Side-chain swaps in a nanobody designed against PqqD

The target is the pyrroloquinoline quinone biosynthesis peptide chaperone PqqD from Alphaproteobacteria.

Target sequence: MTAQAPIGSDSKPRLPRGVRLKYDETRGEWLLLAPERVIKLDSIAVEILKRCDGNAGFDAIVDDLVAQFSAERGRVETDVRALLGELAAKRMVDL

Starting nanobody, numbered sequentially along the chain: QVQLVESGGGSVQPGESLRLSCQASGREFKYLDMAWYRQAPGKQRELVARIDISGYTAYGDSAWGRFTISRDNTRNTVYLQMTSLNVEDTAVYYCNGEESKLFSKGGPADYWGRGTQVTVSS

Predicted starting complex, target first:
Amino acid sequence: MTAQAPIGSDSKPRLPRGVRLKYDETRGEWLLLAPERVIKLDSIAVEILKRCDGNAGFDAIVDDLVAQFSAERGRVETDVRALLGELAAKRMVDL
Amino acid sequence: QVQLVESGGGSVQPGESLRLSCQASGREFKYLDMAWYRQAPGKQRELVARIDISGYTAYGDSAWGRFTISRDNTRNTVYLQMTSLNVEDTAVYYCNGEESKLFSKGGPADYWGRGTQVTVSS
Repeated sequence: MTAQAPIGSDSKPRLPRGVRLKYDETRGEWLLLAPERVIKLDSIAVEILKRCDGNAGFDAIVDDLVAQFSAERGRVETDVRALLGELAAKRMVDL
Repeated sequence: QVQLVESGGGSVQPGESLRLSCQASGREFKYLDMAWYRQAPGKQRELVARIDISGYTAYGDSAWGRFTISRDNTRNTVYLQMTSLNVEDTAVYYCNGEESKLFSKGGPADYWGRGTQVTVSS
């Protein structure tokens, strides 16, 4: 597993200018669009990124996902950190 | 783990309608992106319709405008409403569920039903 970027409890993730989510109705897939690249996302990754609005803190995002998906909190926290860390390294999420 | 069981198949005449159901057993239905595929004899399996966990849909070319996929998370069921059926729709229809690796509890990522036969003939 790739090492995760550190994300503090006071972090407020957001999509940078020029980065957005788009559903491709033709192919039935979600895309994260940036000026120089496009990444296909699974549907849970989209749910994580929808909550990255620059206002919600990391723990708030995790808590909301745990509630919505009735998921084990430790797993949600790990997966959110991994996704946001990878996208931050690609400059597709601001932490 | 999840088991998928299709129902609602049968024989109909051209122009008629049919509704397929796929019941999921197990507790992970709300984490699954669901789909219907079909396979006619001598043909490759093809996508008919899919619906993701948030209700976003996509349709294969053969289903466009005639078929509707929907899901009911309280009944752990996905449906395929088929209208204006023609002989080319004759196939075994398979229910499919794909589990994201995110938030997963470690089961198989891909689940298939055994299929239900739809036959359209004069």

All structures and outcomes here come from computational prediction and scoring of the interface, without experimental confirmation.

1. We begin with S54P in CDR2, where the binder's Ser54 hydrogen-bonds to target Glu47. The variant is superior by the score and becomes the working design. Pro54 rests against Ser43, Val46 and Glu47 on a target helix, and binder Leu102 gains contact with target Asp42. The ring's fit against the helix probably outweighs the lost hydrogen bond.

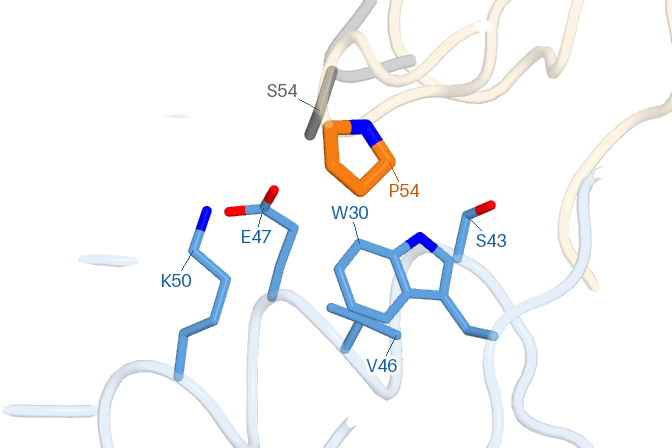
S54P is shown with the old side chain in gray, the new one in orange, and target residues including Ser43, Val46 and Glu47 in blue. Only one of the repeated predictions is pictured each time, with dashes for its possible hydrogen bonds; the text counts only contacts that most of the models share.

2. Y31H changes a CDR1 tyrosine that lies against target Phe69 and hydrogen-bonds to its backbone. By the score, the result is far inferior. Histidine keeps both interactions and binder Pro54 reaches target Trp30, but binder Phe103 loses target Ile48, Leu65 and its backbone bond to Asp79. The cost may therefore arise indirectly, in CDR3.

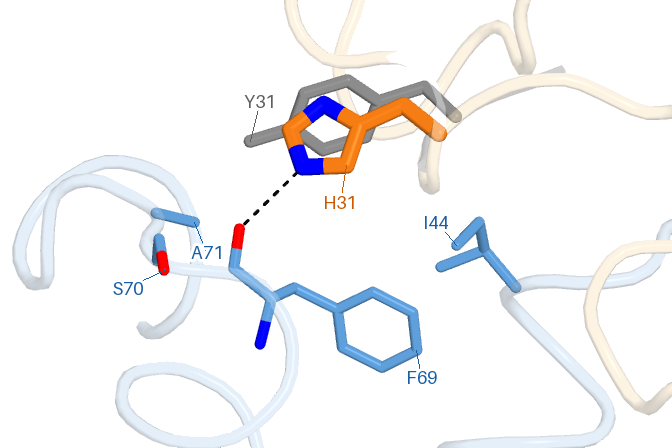
Y31H appears beside target Ile44, Phe69 and Ser70.

3. Next comes D33N/S100G/F103L. In the binder, Asp33 hydrogen-bonds to target Ser43, while Ser100 bonds to target Asp42 and touches Ile44. CDR3's Phe103 sits among target Ile44, Ile48, Leu65, Phe69, Val76, Asp79 and Val80. This variant is far inferior by the score, and the model cannot place it reliably. Leucine may underfill that largely hydrophobic pocket, though the other swaps could also contribute.

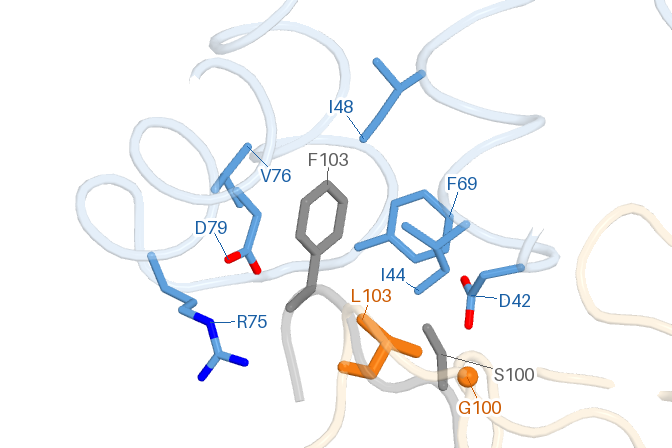
F103L and S100G are overlaid on the earlier pose, near target Asp42, Ile44 and Phe69.

4. P54S/Y56N/E98K replaces the binder's helix-facing proline, a CDR2 tyrosine lying against target Tyr23 and Trp30, and a CDR3 glutamate with no consistent partner. It proves far inferior by the score. No dependable complex emerges; undoing the helpful proline plausibly explains part of the drop.

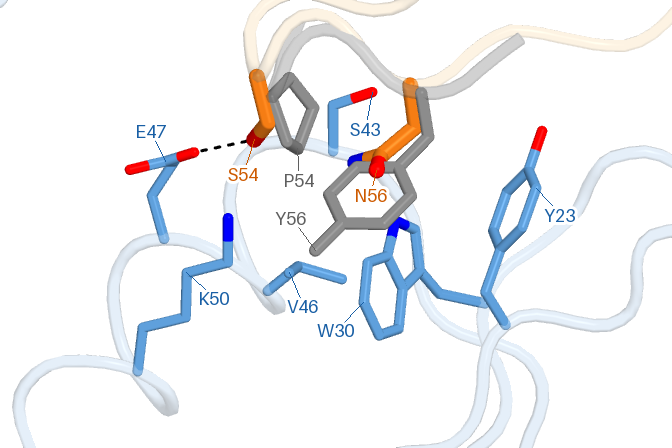
P54S and Y56N are drawn with target Tyr23, Trp30, Ser43 and Glu47.

5. Y56N now comes alone, removing the binder ring that meets target Tyr23 and Trp30. The variant is inferior by the score. Asn56 retains only Tyr23, and binder Pro54 loses target Glu47. In this setting, a small amide seems to cover these aromatic strand residues less well.

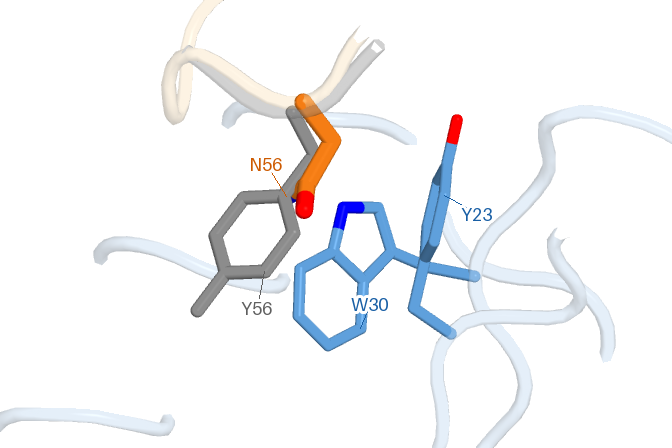
Y56N is seen next to target Tyr23 and Trp30.

6. F103E puts glutamate in place of the binder phenylalanine that fills the pocket between the target's helices. The score rates it far inferior, and its placement is uncertain. Burying a negative charge among hydrophobic side chains, close to target Asp79, is likely to be costly.

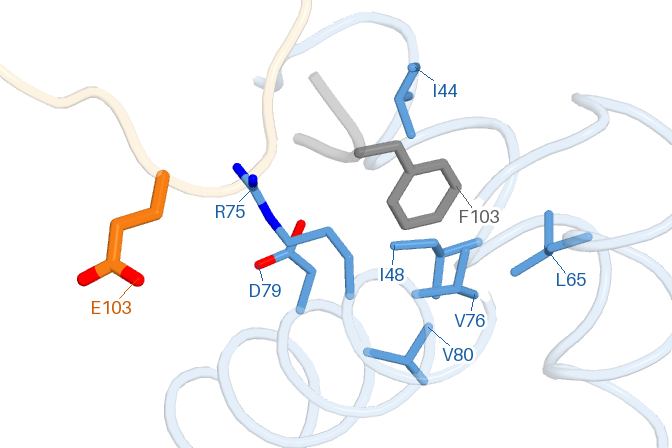
F103E is superimposed on the earlier pose among target Ile44, Ile48, Leu65 and Asp79.

7. Y31K/L102P changes binder Tyr31, the partner of target Phe69, along with CDR3's Leu102, which touches target Asp42, Ile44, Ala45 and Asp79. The pair is far inferior by the score and yields no trustworthy arrangement. Lysine adds charge beside a nonpolar patch and proline may distort the loop, so either could be responsible.

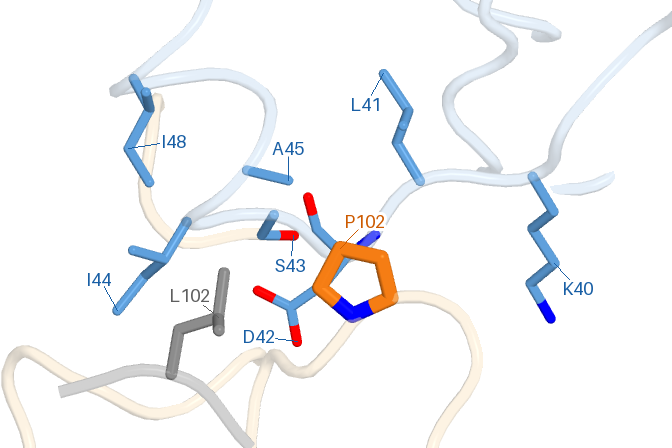
L102P is laid over the earlier pose beside target Asp42, Ile44 and Ala45.

8. In Y31I/K101Q/F103W, the binder's Tyr31 at target Phe69 and its pocket residue Phe103 change together with its Lys101, whose backbone bonds to target Asp42 and Arg75. This comes out far inferior by the score, with no reliable structure to inspect. Tryptophan may be too bulky for the pocket, but its effect is not isolated.

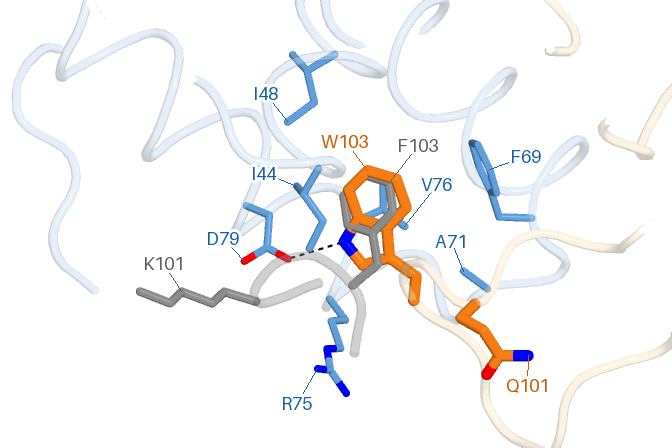
F103W and K101Q appear with target Ile44, Phe69, Arg75 and Asp79.

9. R50N/D52F/P54S alters CDR2, where Arg50 hydrogen-bonds to the backbone of target Arg27, Asp52 bonds to target Trp30, and Pro54 meets the helix. By the score it is far inferior. The model settles on no clear binding geometry, perhaps because the loop gives up polar anchors and proline packing at once.

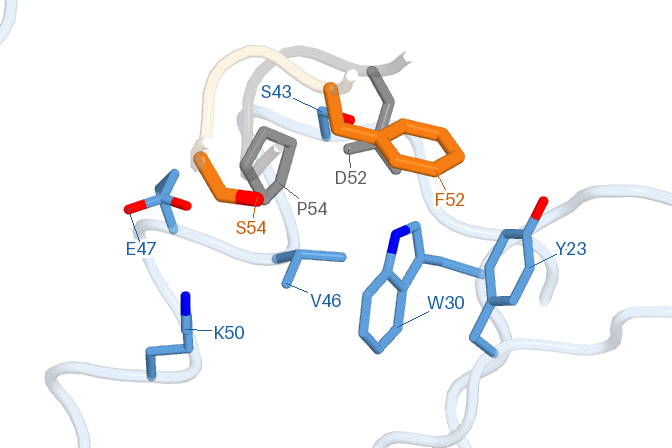
P54S and D52F are shown near target Tyr23, Trp30 and Val46.

10. D52S/P54A/F103Y shortens the binder residues facing target Trp30 and the helix around Val46, and adds a hydroxyl to the ring in the pocket. The combination is far inferior by the score and cannot be positioned with confidence. A buried hydroxyl could be unfavorable, as could reduced CDR2 contact.

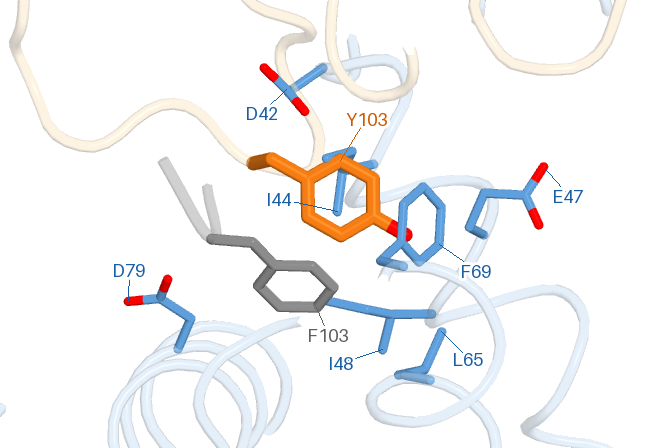
F103Y is mapped onto the earlier pose among target Ile48, Leu65, Phe69 and Asp79.

11. E28N/Y31L/Y56N changes CDR1's Glu28, which has no stable contact, and the binder tyrosines that meet target Phe69 and the Tyr23 and Trp30 pair. The variant is superior by the score, and all three swaps enter the working design. Binder Leu31 contacts target Ile44 as well as Phe69, while binder Asn28 grazes Phe69 and Ser70. Binder Asn56 now keeps both aromatic partners, and Pro54 joins it at target Trp30. Since Y56N alone was inferior, the gain probably comes from CDR1, perhaps through leucine's fit on the hydrophobic patch, though those two swaps are not separated.

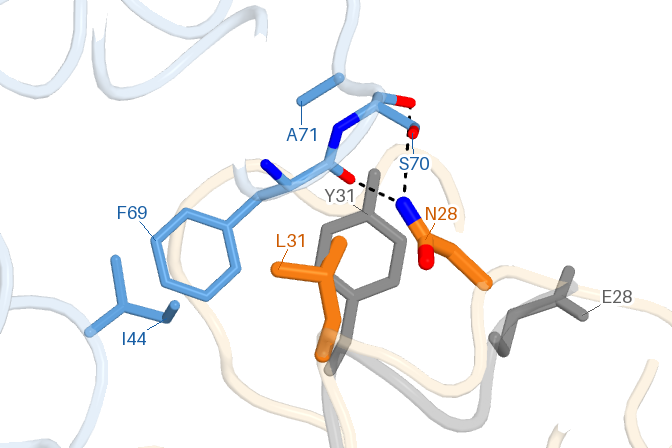
Y31L and E28N are drawn beside target Ile44, Phe69 and Ser70.

12. D52E/P54K/S100N lengthens the binder's hydrogen-bond partners for target Trp30 and Asp42 and replaces the proline between target Trp30 and the helix. The outcome is far inferior by the score. Binder Glu52 still bonds to Trp30, and binder Asn100 switches to target Ser43. Binder Lys54 reaches target Glu47 and Phe69, leaving Trp30, Ser43 and Val46. Longer side chains may disturb a close fit, as binder Lys30 also loses its backbone partner, target Gln68.

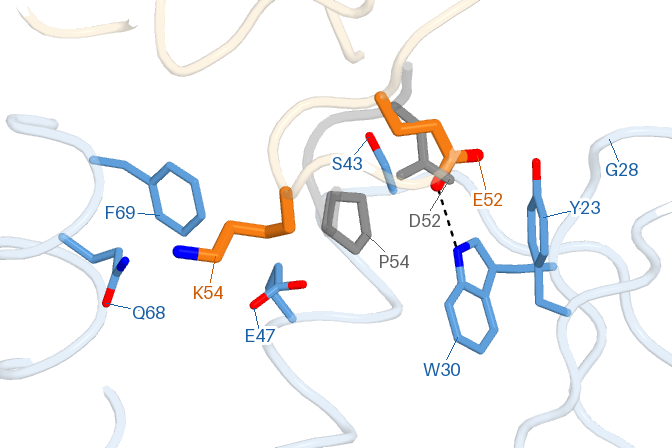
P54K and D52E appear among target Trp30, Ser43, Glu47 and Phe69.

13. L102A trims the CDR3 leucine that spans target Asp42, Ile44, Ala45 and Asp79. This swap is far inferior by the score. Alanine reaches only Ile44, binder Ser100 loses target Asp42 and Ile44, and binder Pro54 loses target Glu47. Leucine's bulk apparently both covers the start of the helix and steadies neighboring contacts.

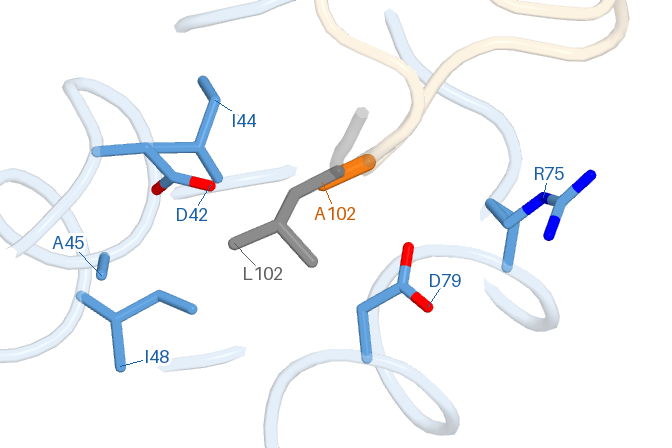
L102A is shown with target Asp42, Ile44, Ala45 and Asp79.

14. With F103R, arginine replaces the binder ring enclosed by target Ile48, Leu65, Val76 and their neighbors. The variant scores as far inferior, and no convincing pose is found. Both charges have now fared poorly here, suggesting that the pocket needs nonpolar bulk despite the nearby target Asp79.

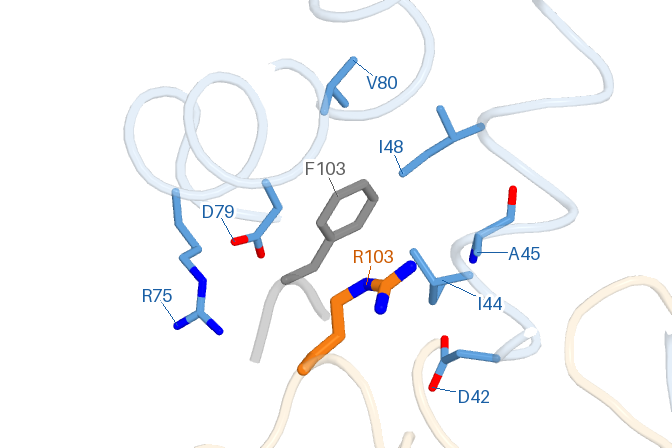
F103R is overlaid on the earlier pose near target Ile44, Ile48 and Asp79.

15. T57S/S100T/K101S involves binder Thr57 and Lys101, whose backbones bond to target Tyr23 and Arg75 respectively, and binder Ser100, which bonds to target Asp42. It is inferior by the score. Ser101 preserves its backbone bond, but Ser57 only brushes Tyr23, and Thr100 touches Asp42 without a hydrogen bond. Even conservative swaps may upset the geometry these bonds require.

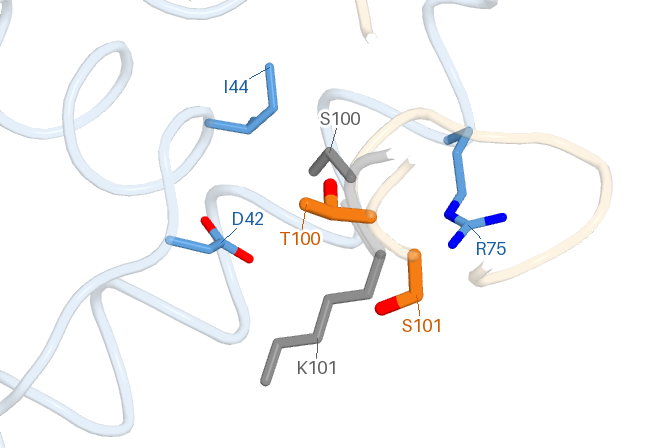
S100T and K101S are seen with target Asp42, Ile44 and Arg75.

16. S104A/K105G acts further along CDR3, where the Ser104 backbone bonds to target Arg75 and Lys105 leans on target Glu72. The score is essentially unchanged, so the working design stays. Ala104 keeps the backbone bond, while Gly105 merely skims Arg75. Neither original side chain seems essential.

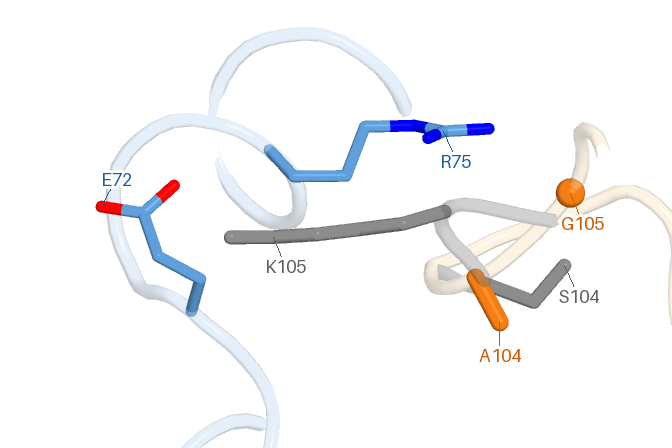
S104A and K105G appear beside target Glu72 and Arg75.

17. D33E extends the CDR1 aspartate that hydrogen-bonds to target Ser43. The variant is about level by the score and is not kept. Glutamate makes the same bond, which may explain the tolerance, although binder Lys30, Pro54 and Asn56 lose target Gln68, Val46 and Trp30, respectively.

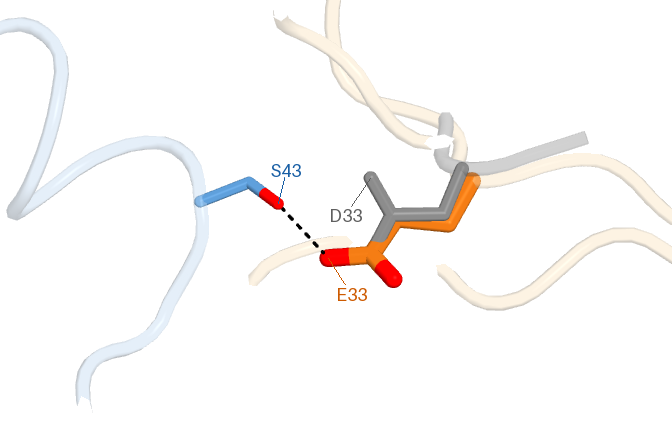
D33E is drawn with target Ser43.

18. L32F/K105P swaps CDR1's Leu32, which has no lasting target contact, and the CDR3 lysine against target Glu72. By the score this pair is superior, and it becomes the working design. Binder Phe32 also lacks a steady partner, Pro105 only grazes target Arg75, and binder Lys30 loses its bond to target Gln68. The contacts do not explain the gain; either swap might help shape its loop.

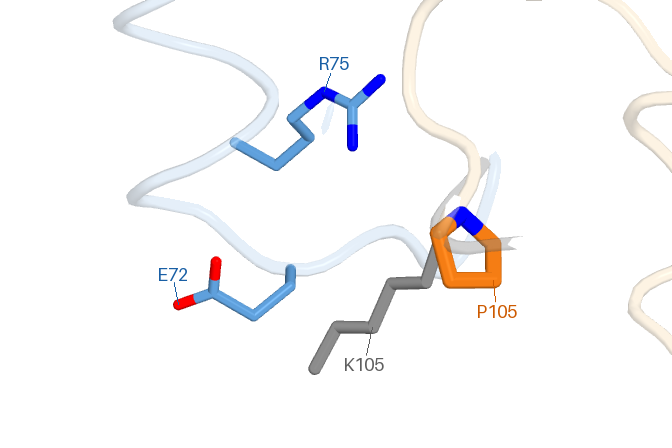
K105P is shown near target Glu72 and Arg75.

19. I53F enlarges the CDR2 isoleucine nestled against target Ser43, Ile44 and Phe69. The result is far inferior by the score. Phe53 retains only target Phe69, binder Pro54 loses target Trp30 and Ser43, and binder Phe103 loses target Ala71. The ring probably fits poorly and displaces its loop.

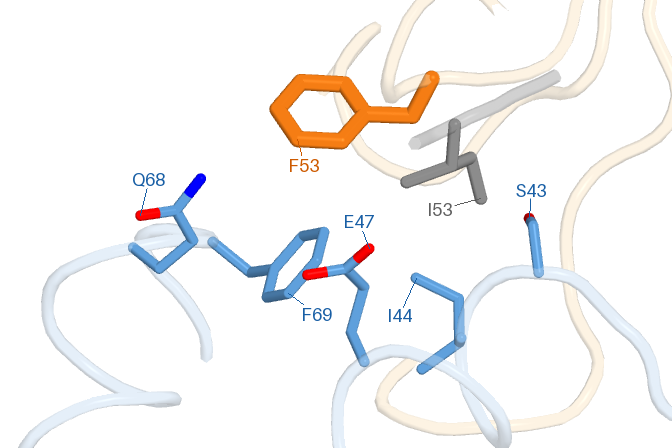
I53F appears among target Ser43, Ile44 and Phe69.

The best design overall is variant 18, which carries E28N/Y31L/L32F/S54P/Y56N/K105P. It is far superior to the start by the score, and its interface is predicted with confidence.

Final sequence: QVQLVESGGGSVQPGESLRLSCQASGRNFKLFDMAWYRQAPGKQRELVARIDIPGNTAYGDSAWGRFTISRDNTRNTVYLQMTSLNVEDTAVYYCNGEESKLFSPGGPADYWGRGTQVTVSS

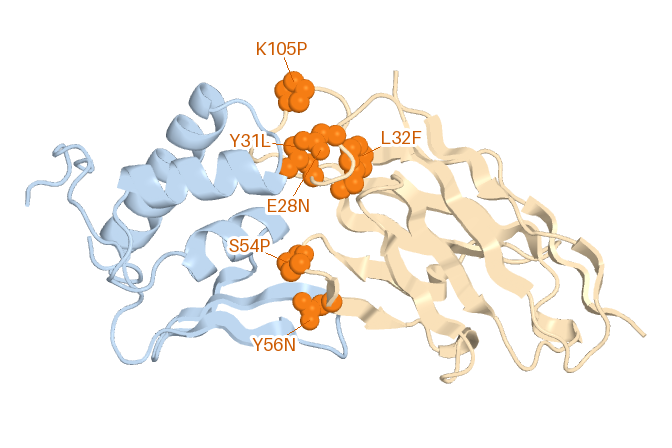
The whole final complex shows the target in pale blue and the binder in pale orange, with side chains that differ from the start as orange spheres.

So what does PqqD want from a binder? The predictions favor a hydrophobic CDR3 anchor, with Phe103 in the pocket between the target's helices and Leu102 over target Ile44 and Ala45. Beside it they favor compact nonpolar binder residues: Leu31 and Ile53 against target Ile44 and Phe69, and Pro54 against target Trp30, Ser43 and Val46.

Around that core, the favored design uses short polar side chains, with binder Asp33, Asp52 and Ser100 bonding to target Ser43, Trp30 and Asp42, respectively. In the final model, binder Asn28 and Lys30 also bond to target Ser70. Binder positions 57, 101 and 104 bond through their backbones, while position 33 accepts glutamate and position 105 can do without its lysine.

The predictions argue against charge at binder position 103, alanine at 102, phenylalanine at 53 and histidine at 31. Other uncharged residues at 103 and replacements for Asp52 or Pro54 also fare poorly, but they appear only alongside other swaps, so those warnings are less certain.